Side-chain replacements in a nanobody against a PII-uridylyltransferase domain protein

The target is a PII-uridylyltransferase/glutamine-synthetase adenylyltransferase domain-containing protein from an Actinomycetes bacterium.

Target sequence: MRERIERERVKPPEAAKFHFKLGIGSLADVQFAVELSLMRHGSARPEIRSRRTLEAIDRLAAAKLMTGSAARDLGEAFVFCTDVKNALEMDRRVHADAVPPAHDDQTALARRLGYEEYPRQSFIDDYLRVTRRARRAMERVFSEETAPA

Starting nanobody, numbered sequentially along the chain: QVQLVESGGGLVQAGDSLRLSCAASGRTFLIYGMAWFRQAPGKEREFVAAILWSSDKTYYADSVRGRFTISKDNAKNTVNLRMNSLKSEDTAIYYCAANQGTIRARLKDPSGESYWGQGTQVTVSS

The two are predicted to dock like this:
């Protein structure tokens, strides 16, 4: 499923790089990891069930069904990507799935998100770090949840 | 679920330095940013400085830039505020705050913070 989602949503390399909804380490990766864990454990451990992604992550970590590091990395990516999406949609009043490609637009976005010094580069550095950590966390969750019992 | 405890406040002379600390405990894996705010008598609580937990990115109010330094120790779940060249207008109760947001704009707004400490008094006499 994850591999199929990635193949189906691949865009020009530049756009795919910063697609916070469907790209690497994006909202889709976070939601996939959480939903997989909930499907695997939700019958035996109903206290982990939640329709809210951050609440589910918190409950999975509290139940020791997700490591603290995975919970932090997935949770951070969820909040970061959601805040980026909301900032773009509020300013543009349209649906947004990716960071705009123009550097001036990226600078404006970074400033709205509170980046002051080197706003564009600081935002891009955070974006890449956050999404790469989330992808690694999702891969660990996938491996653990699909391993033979 | 997260508890924040400030320490290091006190009475100092103008021009002195002071170091505040904030220790986080409980379910700290949901903290994505921490900040210091301050409130002088009769004034609104105002942003002082913030640091993102996953990076070393820091942010400062213009009134303290160059004089104050925020830092973190991830192993101890602590955030420190070194305050140099203190002025009488720095007199306030200093509050540590934490939130789940990774975006700097939410860390600068008191209404966007998820957890608060009880505060520590800093008094700068002339």
């Amino acid at each position: 499923m994850r591999e199929r989602i990635e193949r189906e949503r691949v865009k020009p390399p530049e756009a795919a790089k910063f697609h916070f909804k469907l790209g690497i380490g994006s909202l889709a990766d976070v939601q996939f990891a959480v939903e997989l864990s909930l499907m695997r454990h939700g019958s035996a451990r109903p206290e982990i069930r939640s329709r809210r992604t951050l609440e589910a992550i918190d409950r999975l970590a509290a139940a020791k069904l997700m490591t603290g590091s995975a919970a932090r990395d997935l949770g951070e990516a969820f909040v970061f990507c959601t805040d980026v999406k909301n900032a773009l949609e509020m300013d543009r009043r349209v649906h947004a799935d990716a960071v705009p490609p123009a550097h001036d637009d990226q600078t404006a976005l970074a400033r709205r998100l509170g980046y002051e010094e080197y706003p564009r580069q600081s935002f891009i550095d955070d974006y890449l770090r956050v999404t790469r950590r989330a992808r690694r966390a999702m891969e660990r969750v996938f491996s653990e949840e699909t391993a033979p019992a | 679920q997260v508890q924040l405890v400030e320490s290091g406040g006190g009475l100092v002379q103008a021009g002195d330095s002071l170091r505040l600390s904030c220790a986080a405990s409980g379910r700290t894996f949901l903290i994505y940013g921490m900040a210091w705010f301050r409130q002088a008598p009769g004034k609104e609580r105002e942003f002082v400085a913030a640091i993102l937990w996953s990076s070393d990115k820091t942010y400062y109010a213009d009134s303290v830039r160059g004089r104050f330094t925020i830092s973190k120790d991830n192993a101890k779940n602590t955030v420190n505020l070194r305050m140099n060249s203190l002025k009488s207008e720095d007199t306030a109760i200093y509050y540590c705050a934490a939130n789940q947001g990774t975006i700097r704009a939410r860390l600068k707004d008191p209404s966007g913070e998820s957890y608060w400490g009880q505060g520590t008094q800093v008094t700068v006499s002339s």

All structures and binding effects here are computed predictions, not laboratory measurements.

On a first pass, the replacement Tyr32Ile in the binder's CDR1 loop seems to hurt predicted binding. It trades an aromatic ring for a branched aliphatic side chain, but neither version docks reliably, so no contact explains the drop. The starting design remains the parent sequence.

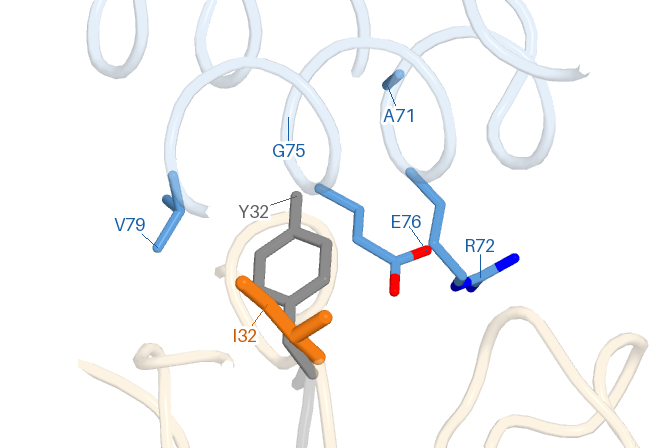
Tyr32Ile near target Arg72, Gly75 and Glu76, with the old side chain gray, the new one orange and target residues blue. Dashes in these pictures mark polar contacts in a single prediction; a bond that most other predictions lack is treated as absent in the text.

The modeled complex suggests that Leu30Ala+Leu52Ala+Ser54Arg, versus the parent sequence, loosens binding. Two leucines in CDR1 and CDR2 shrink, and a long, positive side chain enters CDR2. The placement is still uncertain, leaving the cause open, and the parent stays.

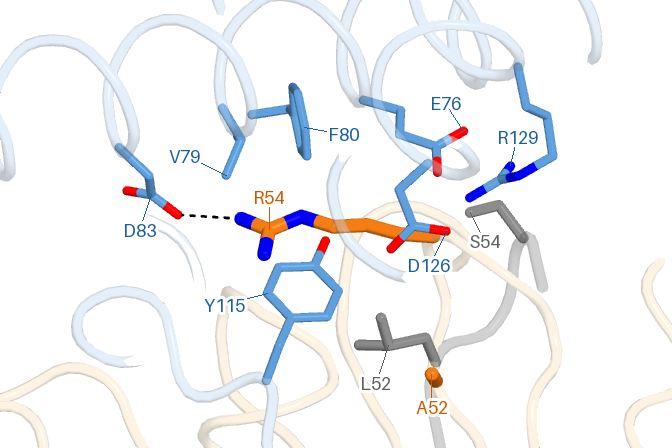
Ser54Arg and Leu52Ala, with target residues including Glu76, Asp126 and Arg129.

Tyr32Phe+Ser54Thr+Thr102Ile pushes predicted binding sharply upward, and a well-defined complex appears. Binder Phe32 lies against target Arg72, Gly75 and Glu76, where the lack of a glycine side chain plausibly leaves room for a ring. Binder Thr54 packs against target Arg72 and Glu76, hydrogen-bonds to Glu76 and Arg129, and makes a backbone hydrogen bond with Arg133. In CDR3, Ile102 meets target Glu76 and Phe80. Each replacement adds nonpolar character, which may suit these helices because even charged side chains have hydrocarbon stems. All three enter the parent sequence, with no way yet to divide the credit.

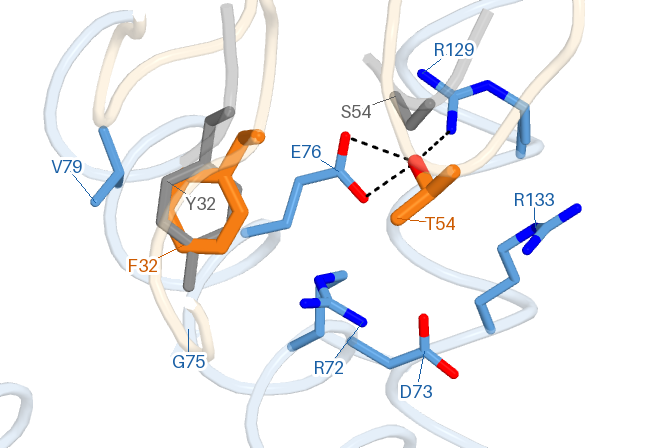
Tyr32Phe and Ser54Thr, with target residues including Arg72, Glu76, Arg129 and Arg133.

At a glance, Arg106Tyr in CDR3 seems to hurt predicted binding badly. Binder Arg106 has no persistent target contact in this parent, yet with tyrosine the complex becomes uncertain. The contacts do not explain this, although positive charge may be useful near target Asp83. Arginine stays.

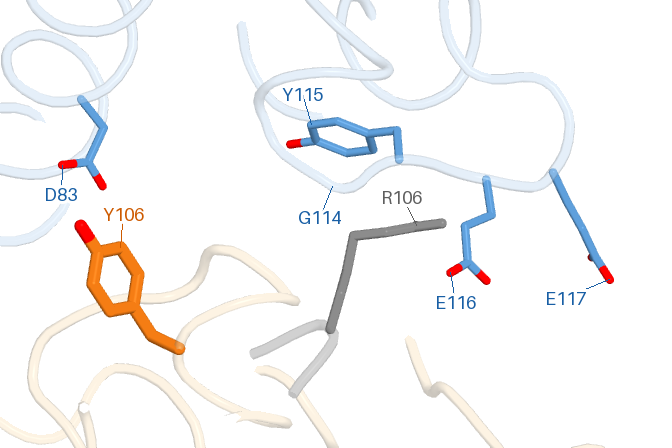
Arg106Tyr laid onto the earlier design's pose, with target residues including Asp83, Glu116 and Glu117.

Modeling suggests that Ser55Gln+Lys57Thr+Ile102Met greatly loosens binding relative to the parent sequence. In CDR2, Gln55 only grazes the target, as serine did, while Thr57 gives up lysine's salt bridge to target Asp126. Binder Met102 rests on target Val79 instead of Glu76 and Phe80, and binder Thr54 loses its Glu76 packing and Arg129 hydrogen bond. A new salt bridge from binder Arg104 to Asp126 apparently cannot compensate. The set is dropped.

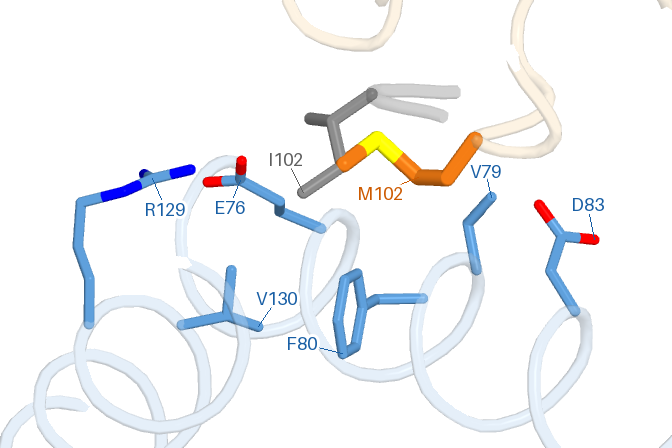
Ile102Met, with target residues including Glu76, Val79 and Phe80.

Basically, Phe29Ser+Thr54Ser+Ile102Thr leaves predicted binding about where it was, so the parent stays. Binder Ser29 only brushes the target, whereas phenylalanine covered Ala61, Ala62 and Gly68. Binder Ser54 keeps the hydrogen bonds to target Glu76 and Arg129 but loses the packing and the Arg133 bond. Binder Thr102 holds target Glu76 and releases Phe80. These contacts seem dispensable, and since positions 54 and 102 have reverted, Phe32 becomes the likeliest source of the earlier gain.

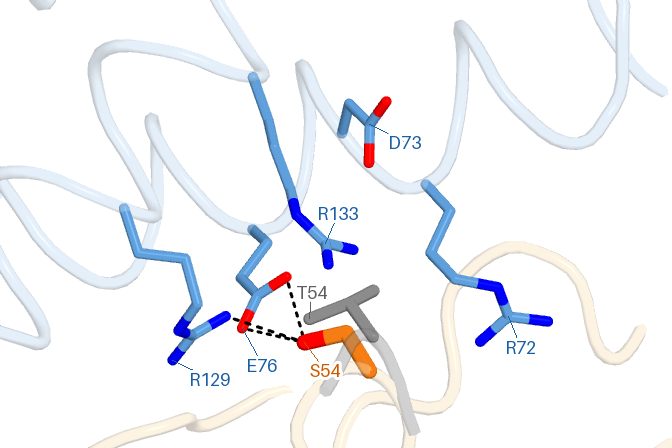
Thr54Ser, with target residues including Glu76, Arg129 and Arg133.

A quick look at Phe29Pro+Tyr59Lys+Gln100Glu suggests that it severely hurts predicted binding, and the model no longer settles on a placement. Binder Tyr59 and Gln100 had only glancing contacts, with target Asp126 and Val79 respectively. Because the previous round tolerated Ser29, losing the ring is an unlikely full explanation. Proline may distort CDR1, or the new charges may be unwelcome. None is kept.

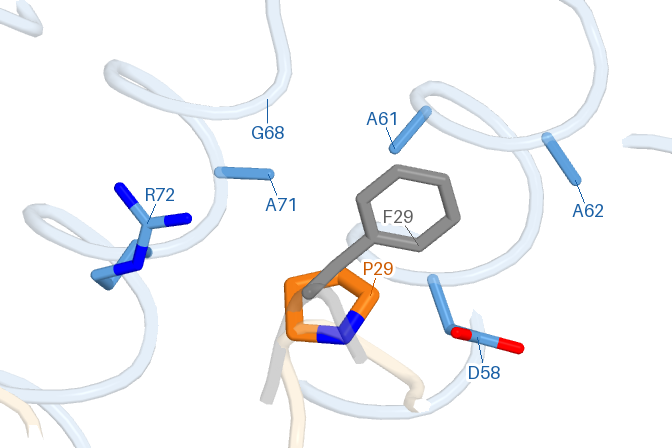
Phe29Pro, with target residues including Ala61, Ala62 and Gly68.

In the modeled complex, Arg27Trp+Lys57Leu+Arg106Lys loosens binding compared with the parent sequence. Binder positions 27 and 57 lose their salt bridges to target Asp58 and Asp126. Trp27 finds no lasting partner, Leu57 leans on target Tyr115, and Lys106 skims target Asp83. Elsewhere, binder Phe32 shifts from target Arg72 to Val79, binder Trp53 also leaves Arg72, and Thr54 loses its Arg133 bond, while binder Arg65 pairs with target Glu116. The two lost charge pairs may have helped position the loops. The parent is retained.

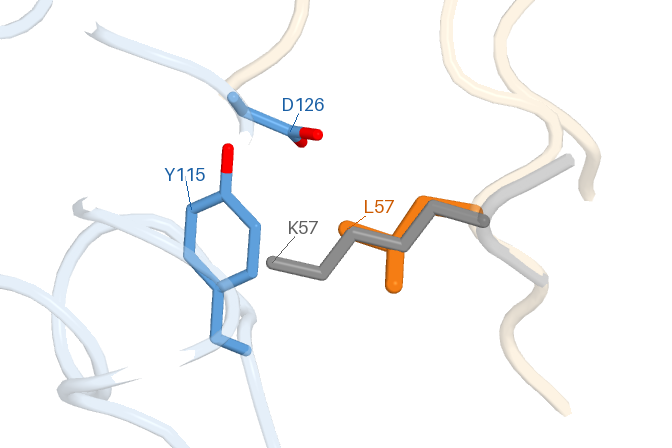
Lys57Leu with target Tyr115 and Asp126, the old binder laid onto the new pose.

Asn99Ser+Ile103Val+Glu113Gln, all in CDR3, pushes predicted binding strongly upward. Binder positions 99 and 113 have no stable target contact before or after, and Val103 touches the same target Phe80, Asp83 and Leu113 as isoleucine did. The new contacts come from neighbors: binder Arg104 forms a backbone-to-backbone hydrogen bond with target Leu113, and binder Ala105 packs against that leucine. A smaller side chain may let the loop sit closer, or removing a negative charge may help, but the round cannot separate these ideas. All three join the parent sequence.

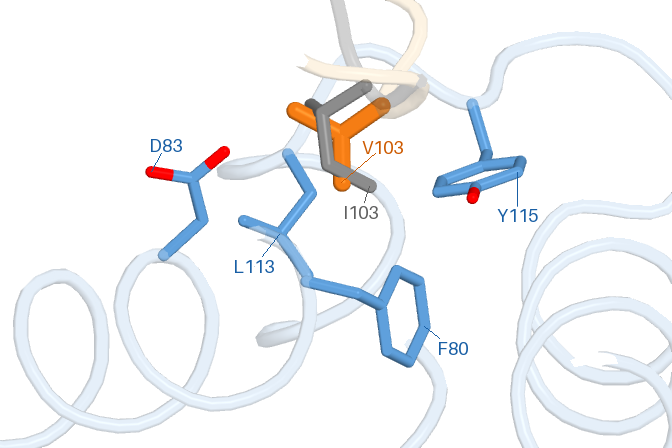
Ile103Val, with target Phe80, Asp83, Leu113 and Tyr115.

On a quick pass, Arg104Leu seems neutral for predicted binding. Binder Leu104 preserves the backbone bond to target Leu113 and the packing on Gly114, and adds Tyr115. A bond between backbones needs no particular side chain, which probably explains the tolerance. The parent keeps arginine.

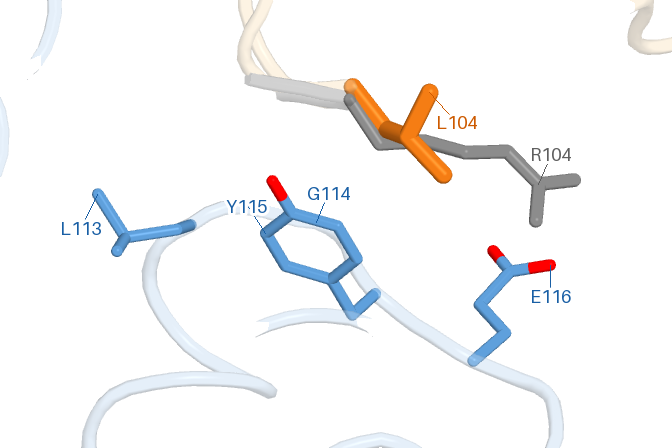
Arg104Leu, with target Leu113, Gly114, Tyr115 and Glu116.

The model suggests that Gln100Asn, set against the parent sequence, loosens binding. The binder's amide side chain becomes one carbon shorter, but both versions merely graze target Val79, so the contacts offer no explanation. Glutamine stays.

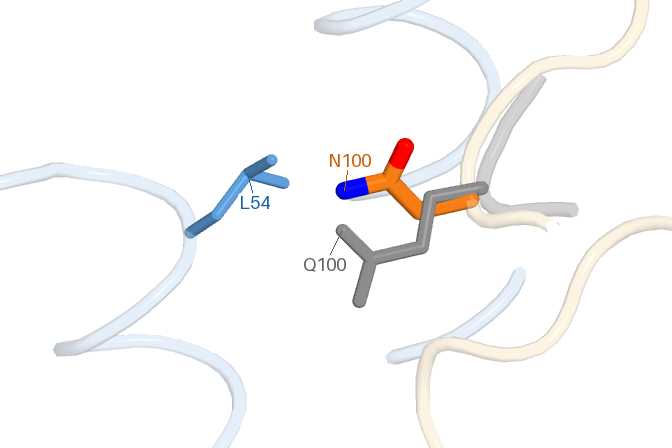
Gln100Asn, with target Leu54.

Put simply, Asp109Asn pushes predicted binding upward. This CDR3 position has no sustained target contact in either form, though binder Ile102 now also packs against target Asp126. Removing a negative charge with little change in shape may alter how the loop sits, or ease repulsion from the target's acidic residues. Asn109 is carried forward.

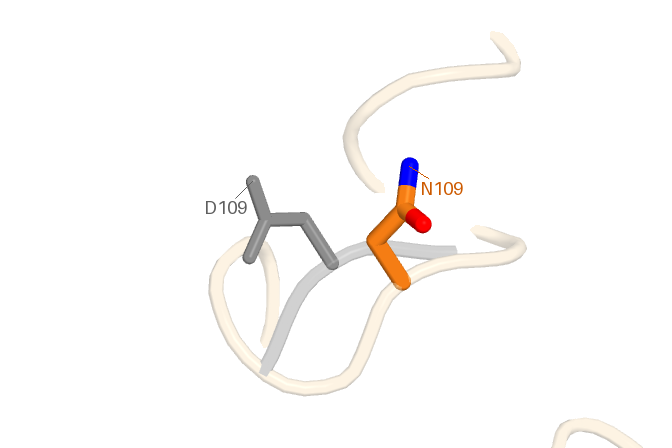
Asp109Asn, with no target residue close enough to draw.

At first look, Ala105Pro+Leu107Ala+Ser114Leu seems to hurt predicted binding greatly, leaving no dependable complex. Binder Leu107 and Ser114 had no regular target contacts, whereas Ala105 both packed against target Leu113 and shared a backbone hydrogen bond with it. Proline lacks an amide hydrogen and restricts the backbone, making it the natural suspect, though an unproven one. The parent stays.

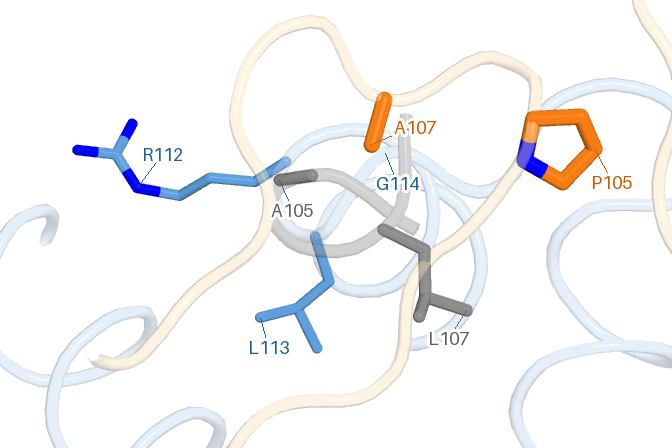
Ala105Pro and Leu107Ala laid onto the earlier design's pose, with target Arg112, Leu113 and Gly114.

Modeling indicates that Phe32Tyr+Ile102Thr+Ala105Pro, versus the parent sequence, loosens binding drastically, and docking is again unreliable. Binder Thr102 was tolerated in an earlier combination, so suspicion falls on the other two. Tyr32 returns a hydroxyl to the ring that lay against target Arg72, Gly75 and Glu76, and Pro105 may again disturb the pairing with target Leu113. All three are discarded.

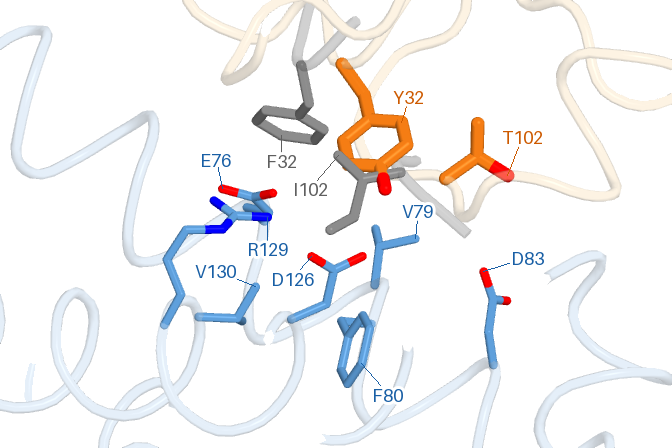
Phe32Tyr and Ile102Thr, with target residues including Glu76, Val79 and Phe80.

In essence, Phe32Met+Leu52Ser+Ser55Asp moves predicted binding hardly at all. Binder Met32 covers the same three target residues as phenylalanine, suggesting that a flexible nonpolar side chain can stand in for the ring. Ser52 gives up only a faint contact with target Arg129. Asp55, where serine just grazed Arg129, packs against it and forms a salt bridge, but also approaches the like-charged target Asp126, so the effects may cancel. The parent is unchanged.

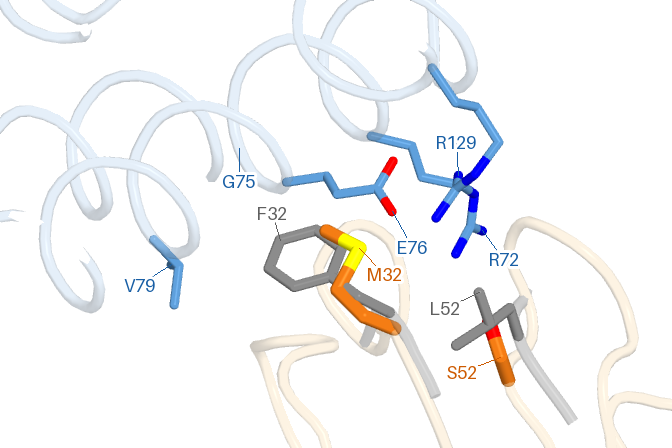
Phe32Met and Leu52Ser, with target residues including Arg72, Gly75, Glu76 and Arg129.

The best design overall carries Tyr32Phe+Ser54Thr+Asn99Ser+Thr102Ile+Ile103Val+Asp109Asn+Glu113Gln. It is predicted to bind far better than the start, with a confidently modeled interface.

Final sequence: QVQLVESGGGLVQAGDSLRLSCAASGRTFLIFGMAWFRQAPGKEREFVAAILWTSDKTYYADSVRGRFTISKDNAKNTVNLRMNSLKSEDTAIYYCAASQGIVRARLKNPSGQSYWGQGTQVTVSS

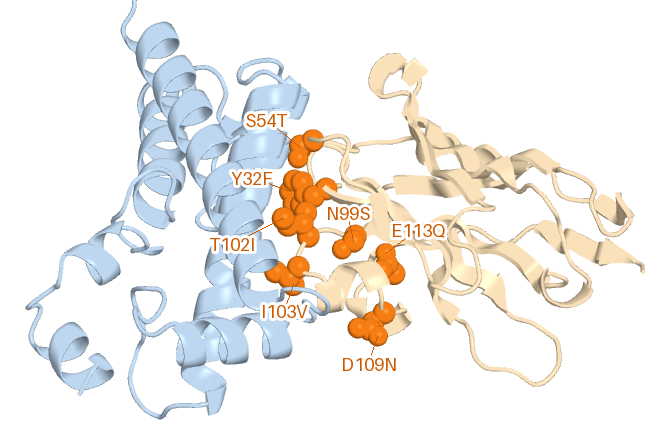
The whole final complex, with the target pale blue, the binder pale orange and side chains that differ from the start as orange spheres.

Against this target, the predictions favor phenylalanine at binder position 32, over target Arg72, Gly75 and Glu76, with methionine a possible alternative. At binder position 54 they favor a small hydroxyl side chain that can hydrogen-bond to target Glu76. In CDR3, compact nonpolar Ile102 and Val103 cover target Phe80, while the backbone at 104 and 105 pairs with target Leu113. Position 104 accepts arginine or leucine, and 105 is best left as alanine.

The predictions also favor keeping binder Arg27, Lys57 and Arg106, which in the final model form salt bridges with target Asp58, Asp126 and Asp83, respectively. Away from direct contact, they prefer neutral Asn109 to aspartate. They disfavor Ile32, Asn100 and Tyr106 in the binder, each tested alone, and give reason for caution with Tyr32 and with proline at 29 or 105, whose poor results come only from combined replacements.